Student: The target is a bacterial DUF3343 domain-containing protein: MSGSPYAVVLVPSTSHAIRGERALNMAGITSKLIPVPRTISSECGVCLRIAHHDREAVKKALNEARVPIHRIVDV

The starting nanobody, numbered sequentially rather than by an antibody scheme, is: QVQLVESGGGLVQAGGSLRLSCAASGFTDPPILMYWYRQAPGKEREWVAAIVTINGYAEYADSVKGRFTISRDNAKNTVYLQMNSLKPEDTAVYYCYVNQDRKYWGQGTQVTVSA

Predicted structure:
């Protein structure tokens, strides 16, 4: 069941995750770089954890910073 | 309490080198992403370098690429910034920064590069 207030943003690379975190920080949006949860992918990597309710603001900020989003997954 | 403590700043002539340290303590989980920022007088803080501590991946601002190296010692929860070929334009207060649930800044360490 979805009880978590969070979602994760999957990006193509660690470089994109770093650029993304900087962009969200500049936009005043809370985020945290975390390892991709194993329930989503068995590959090593990092992603951005965000609040659910920030999803649209996050899409806007990352698009402006040219950070492509693979997908956003509720956790 | 969470602390980020920078050290290693000082006065150095152009072309010289310095190594900065940032010791992190008090975090419930060790930080995964750690940054160096700097702020010259009258300017905004600017990003200098980043490291992902779990795999060692590092990135740099264009202005410092090839001259600065960020590294980590996870056993000490410490990141380093090796600064080579220093220029007067590198004069700034250098800050360690972590965004992990909250934004944490160190108090900064002064680097002054004389012509």
């Amino acid at each position: 069941m979805s009880g978590s207030p969070y979602a994760v943003v999957l990006v193509p690379s660690t470089s994109h995750a770093i650029r993304g975190e900087r962009a969200l920080n500049m936009a005043g949006i809370t985020s945290k770089l975390i390892p991709v949860p194993r329930t989503i992918s068995s590959e090593c990597g990092v992603c951005l954890r965000i609040a659910h309710h920030d999803r649209e603001a996050v899409k806007k900020a990352l698009n402006e910073a040219r950070v492509p989003i693979h997908r956003i997954v509720d956790v | 309490q969470v602390q980020l403590v920078e050290s290693g700043g000082g006065l150095v002539q152009a072309g010289g080198s310095l190594r900065l340290s940032c010791a992190a303590s008090g975090f419930t989980d060790p930080p995964i992403l750690m940054y160096w920022y700097r702020q010259a007088p009258g300017k905004e803080r600017e990003w200098v370098a980043a490291i992902v501590t779990i795999n060692g991946y590092a990135e740099y601002a264009d202005s410092v690429k090839g001259r600065f190296t960020i590294s980590r010692d996870n056993a000490k929860n410490t990141v380093y910034l090796q600064m080579n070929s220093l220029k007067p334009e590198d004069t700034a207060v250098y800050y360690c920064y972590v965004n992990q649930d909250r934004k944490y800044w160190g108090q900064g360490t002064q680097v002054t590069v004389s012509a």

Tutor: All structures and outcomes here are model predictions, so experiments might show something different.

Student: What happens with Y35F in the binder's CDR1 and V52L in CDR2?

Tutor: The pair underperforms the start badly in silico. Binder Tyr35 originally hydrogen-bonds to target Glu21 and lies against Arg22, while binder Val52 touches target Thr14 and Ile18. Phenylalanine lacks the bonding hydroxyl and leucine adds bulk. Either could matter, but the variant has no reliable pose to inspect. The start remains the current lead.

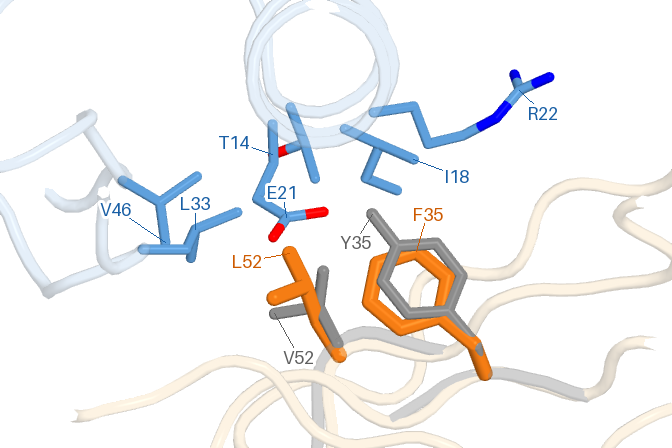
V52L and Y35F are overlaid on the earlier pose, with old side chains gray, new ones orange, and target residues, including Ile18, Glu21 and Arg22, blue. Here and below, any dashes link polar atoms that lie close in one sampled model; the discussion ignores those that don't recur across predictions.

Student: How about L33K in CDR1, with N99Y and Q100D in CDR3?

Tutor: This trial comes out far behind in the prediction, with no dependable placement. In the current lead, binder Leu33 meets the target's Ile18, Glu21 and Leu33, binder Asn99 hydrogen-bonds to target Glu21, and binder Gln100 touches target Lys32. Putting a charge against hydrophobic residues may be costly, though the changes cannot be separated.

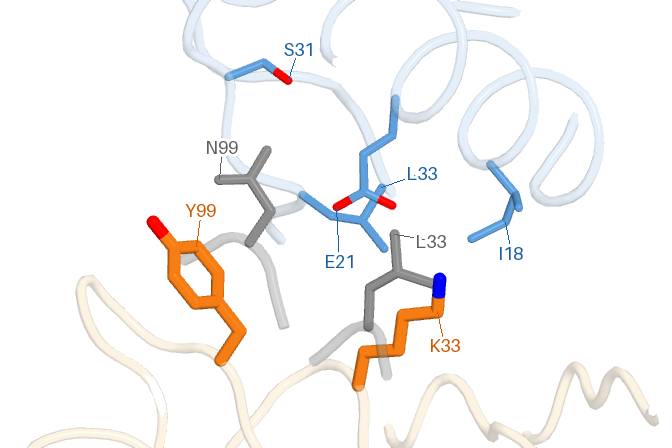
L33K and N99Y appear beside target Ile18, Glu21, Ser31 and Leu33.

Student: And L33I with the CDR2 changes V52F and Y57F?

Tutor: They also underperform heavily in silico. All three original side chains gather around target Ile18, on a helix. Altered branching or an added ring might crowd that cluster, but the new contacts are too uncertain to tell.

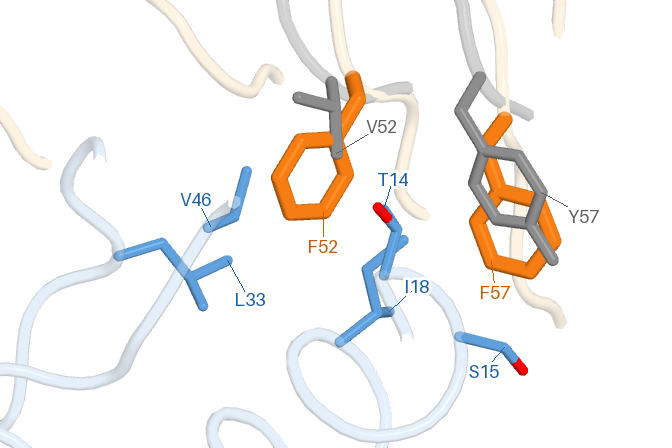
V52F and Y57F are shown near target Thr14, Ser15 and Ile18.

Student: What do V52S and Y57G do alongside Y97L in CDR3?

Tutor: The prediction puts them far behind, without a trustworthy pose. Serine and glycine remove much of the surface that covers target Thr14 and Ile18, and leucine cannot reproduce binder Tyr97's hydrogen bond to target Asn25. Any of these losses could contribute.

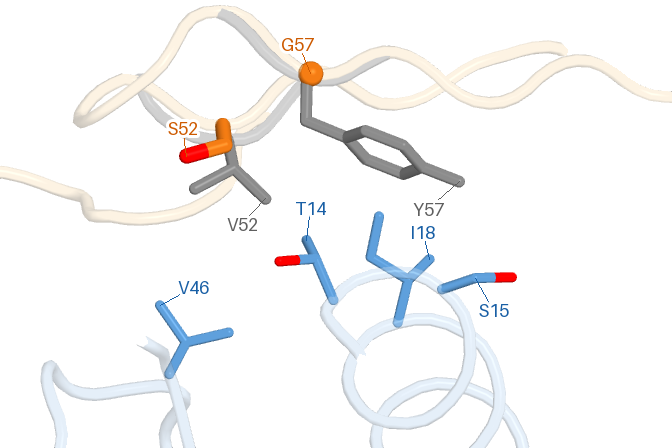
V52S and Y57G are overlaid on the earlier pose by target Thr14, Ser15 and Ile18.

Student: What about I32W in CDR1 with Y97N?

Tutor: This pair outperforms the start in silico and becomes the current lead. Binder Ile32 touches only target Pro35, whereas tryptophan spans the target strand from Leu33 through Pro35. Binder Asn99 also gains a hydrogen bond to that strand's backbone. Binder Asn97 has no steady contact, and the binder loses its Tyr97 and Lys103 bonds to target Asn25, plus its Asp101 salt bridge to target Arg49. Wider strand coverage plausibly outweighs those losses, though neither change is tested alone.

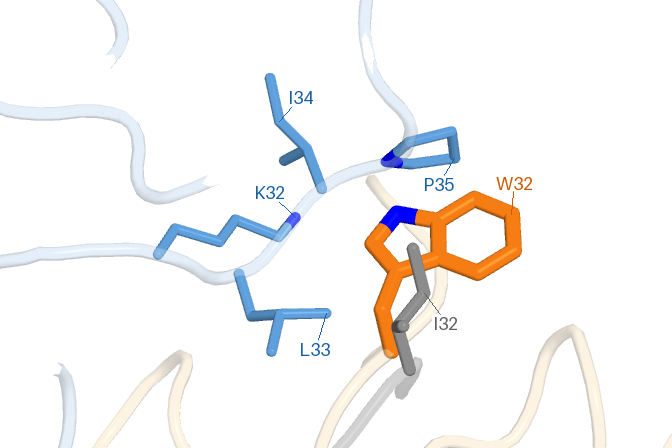
I32W is drawn with target Lys32, Leu33, Ile34 and Pro35.

Student: How does the binder's L33V fare by itself?

Tutor: It comes out far behind the current lead in the prediction. The binder's leucine rests against target Glu21 and Leu33, while the valine variant cannot be placed reliably. Valine is shorter and, like the earlier isoleucine, branches next to the backbone, so leucine's reach and shape probably matter.

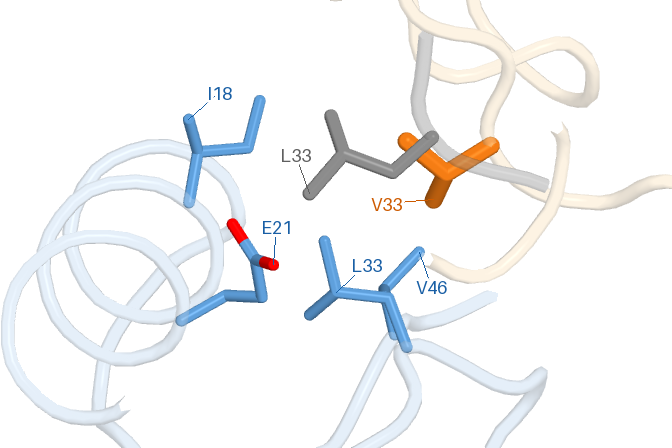
Binder change L33V appears among target Ile18, Glu21, Leu33 and Val46.

Student: And Y57F alone?

Tutor: That comes out ahead in the prediction and joins the current lead. Both rings lie against target Thr14, Ser15 and Ile18, so the contacts do not explain the gain. The hydroxyl seems dispensable here.

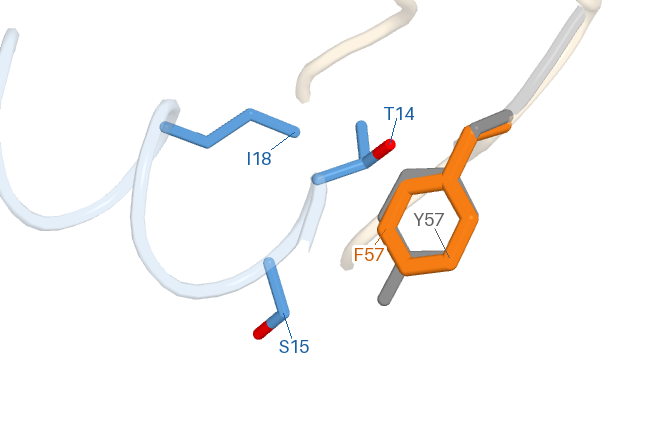
Y57F is shown beside target Thr14, Ser15 and Ile18.

Student: What follows from D29E and Y35N, both in CDR1?

Tutor: Together they underperform in silico and are not kept. Either acid at binder position 29 forms a salt bridge with target Lys32. Binder Asn35 keeps the hydrogen bond to target Glu21 but gives up the ring's packing against Glu21 and Arg22, and binder Asn99 loses its bond to the strand. New hydrogen bonds to target Lys32 and Asn25 apparently do not compensate.

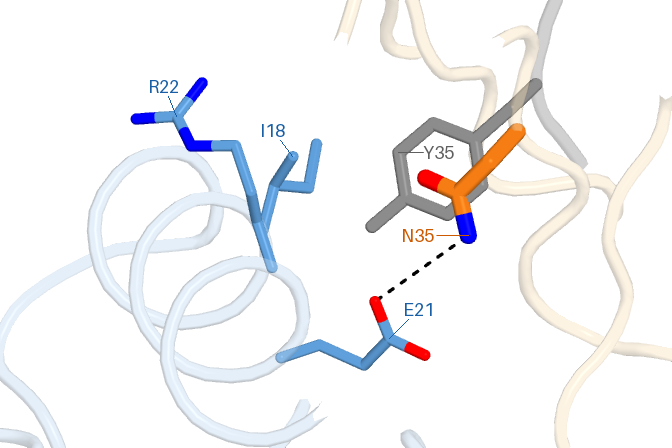
Y35N is drawn with target Ile18, Glu21 and Arg22.

Student: What does V52L do on its own?

Tutor: It underperforms by a wide margin in silico, leaving no credible pose. In the current lead, binder Val52 nestles among target Thr14, Ile18 and Leu33. Leucine is also hydrophobic but longer, which suggests that this space has little room to spare.

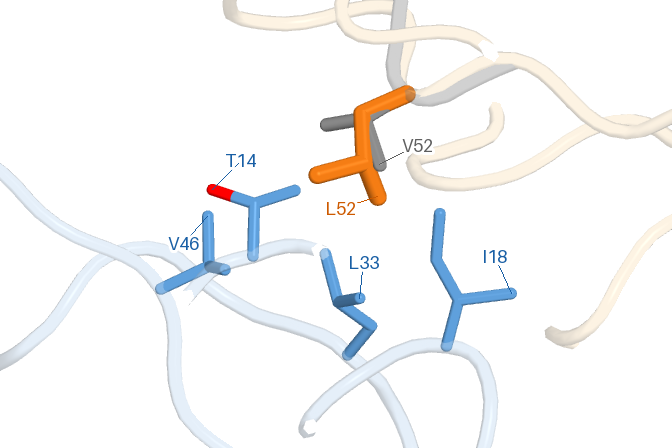
V52L is overlaid on the earlier pose near target Thr14, Ile18 and Leu33.

Student: How about W32L and Y35N with K103P in CDR3?

Tutor: The trio comes out ahead in the prediction, and all three enter the current lead. Binder Leu32 covers the same target strand residues as tryptophan. Binder Asn35 bonds to target Glu21, and Pro103 just grazes target Thr30, replacing a lysine with no steady contact. Meanwhile, the binder's Asn97 and framework Tyr37 gain hydrogen bonds to target Asn25, and binder Leu33 regains target Ile18. Y35N also belongs to an earlier losing pair, so its value may depend on the residues around it.

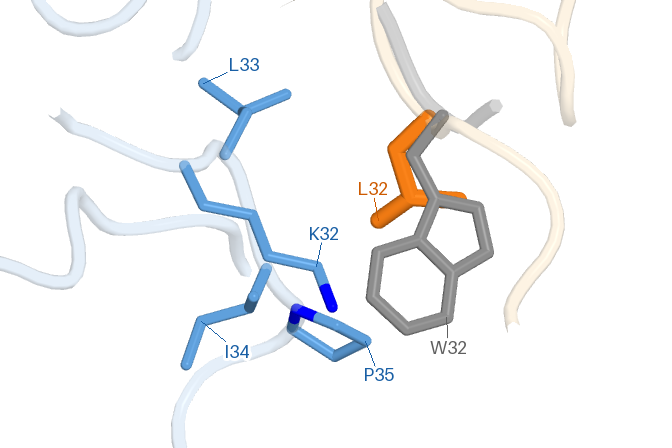
W32L appears alongside target Lys32, Leu33, Ile34 and Pro35.

Student: What happens with F57Y and N97Y?

Tutor: The prediction places them far behind. Binder Tyr57 keeps phenylalanine's contacts, and binder Tyr97 hydrogen-bonds to target Glu21 as well as Asn25, but binder Asn35 loses its bond to Glu21. The large ring may be displacing a useful partner, so added contacts need not mean a better design.

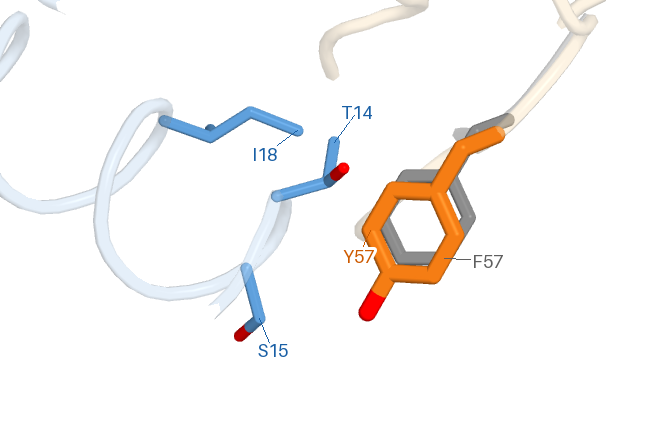
F57Y is shown with target Thr14, Ser15 and Ile18.

Student: And N35Y alone?

Tutor: It underperforms the current lead severely in silico. Tyrosine still bonds to target Glu21 and restores packing against Glu21 and Arg22, yet binder Tyr37 and Asn97 both lose their bonds to target Asn25. This isolates the value of Asn35 in this setting, where its small size probably lets the neighbouring polar groups reach the helix.

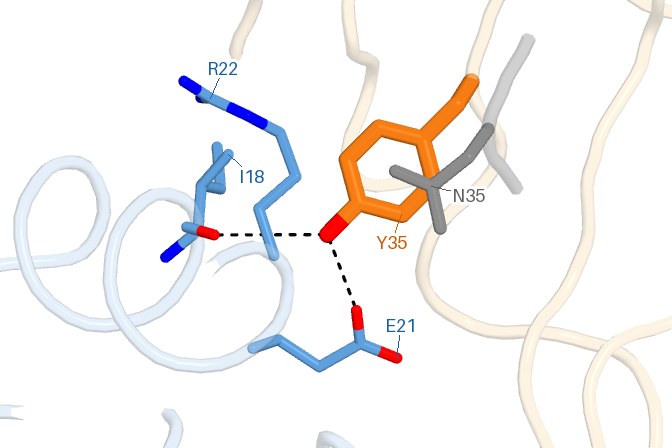
N35Y is drawn beside target Ile18, Glu21 and Arg22.

Student: What about F57Y by itself?

Tutor: The prediction is about level, and Phe57 stays. Tyrosine keeps target Thr14 and Ile18 while losing touch with Ser15. Phenylalanine's earlier advantage therefore seems to depend on context, and N97Y is the likelier cause of the drop when paired with this change.

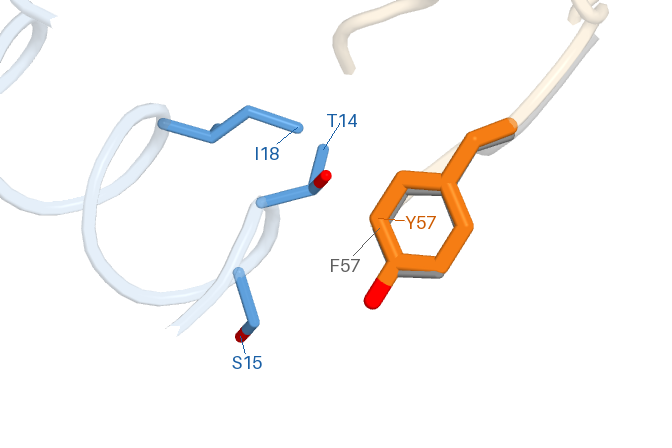
F57Y appears near target Thr14, Ser15 and Ile18.

Student: How does N35Q fare with F57P and E59Q in CDR2?

Tutor: This trial lands far behind in the prediction. Binder Gln35 preserves the hydrogen bond to target Glu21, and binder Gln59 preserves the one to target Ser15. Proline, however, touches only target Thr14, and binder Leu33 loses target Ile18. Although Gln59 now reaches Ile18, removing the aromatic cover is a plausible cause, unproven with three changes at once.

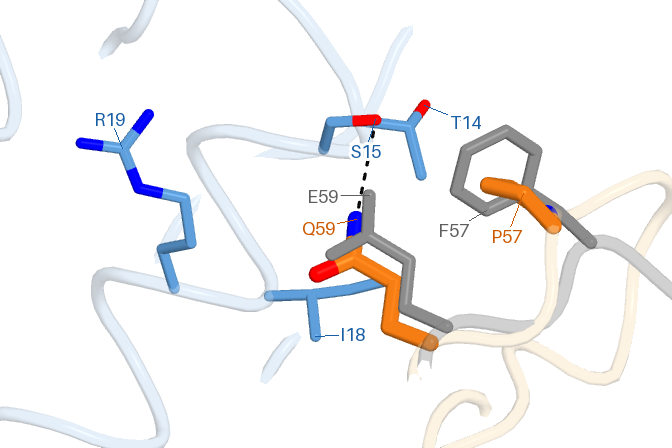
E59Q and F57P are shown with target Thr14, Ser15, Ile18 and Arg19.

Student: What do L32V and N99L do?

Tutor: They underperform sharply in silico. Binder Val32 keeps target Leu33 but no longer reaches Ile34 or Pro35, though binder Ile54 picks up the latter. Binder Leu99 rests against target Glu21 and Asn25 without asparagine's hydrogen bond, and binder Asn35 and Asn97 lose theirs too. Both thinner strand coverage and a nonpolar group among polar partners could be responsible.

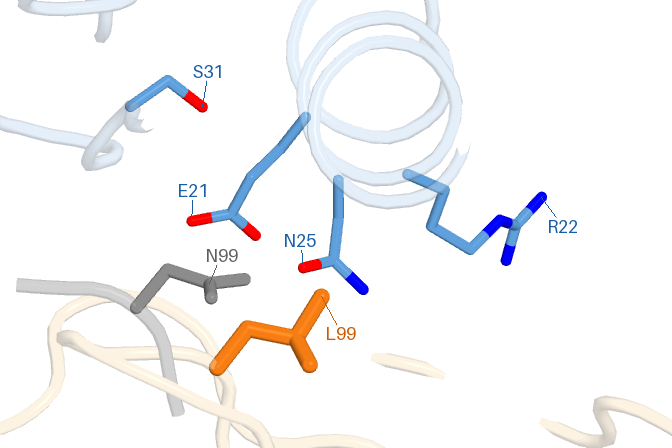
N99L is drawn among target Glu21, Arg22, Asn25 and Ser31.

Student: And P103A?

Tutor: It roughly ties in silico, so proline stays. Proline brushes target Thr30, while alanine only skims target Asn25. Neither appears to contribute much directly.

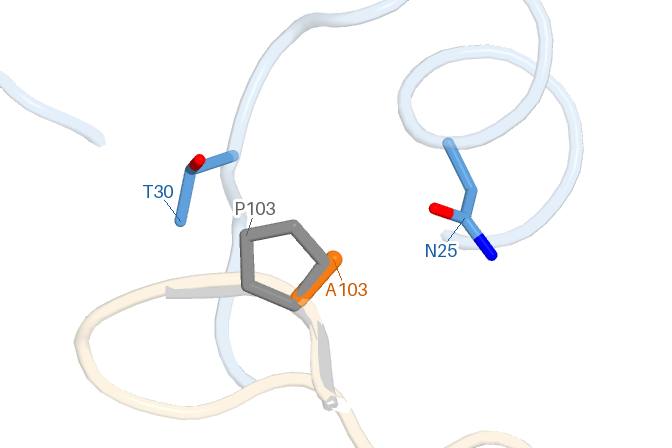
P103A appears beside target Asn25 and Thr30.

Student: Which design is best overall?

Tutor: The current lead, carrying I32L, Y35N, Y57F, Y97N and K103P, comes out far ahead of the start in the prediction and has a confidently modelled interface. Its sequence is: QVQLVESGGGLVQAGGSLRLSCAASGFTDPPLLMNWYRQAPGKEREWVAAIVTINGFAEYADSVKGRFTISRDNAKNTVYLQMNSLKPEDTAVYYCNVNQDRPYWGQGTQVTVSA

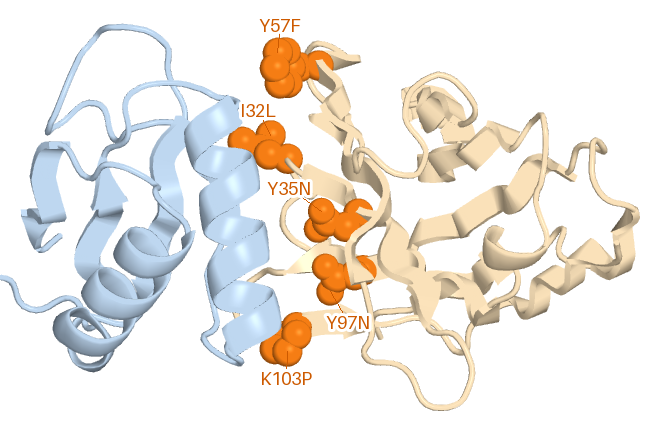
The whole final complex shows the target in pale blue and the binder in pale orange, with side chains that differ from the start as orange spheres.

Student: What does this target want from a binder?

Tutor: The predictions favor closely fitted hydrophobic side chains beside a compact polar network. On the binder, position 32 should be large enough to span target Leu33 through Pro35, as leucine and tryptophan are. Binder Leu33, Val52 and an aromatic ring at 57 surround target Ile18.

For the helix's polar residues, the favored binder partners are Asn35 and Asn99 for target Glu21, and Tyr37 and Asn97 for target Asn25. Around these, binder Asp29 pairs with target Lys32, binder Glu59 bonds to target Ser15, and framework Trp47 lies against target Arg22.

The predictions most clearly disfavor shortening binder Leu33, enlarging Val52, or restoring tyrosine at 35 once the polar network is in place. Combined changes also argue, less directly, against removing the ring at 57, returning tyrosine to 97, or making position 99 hydrophobic.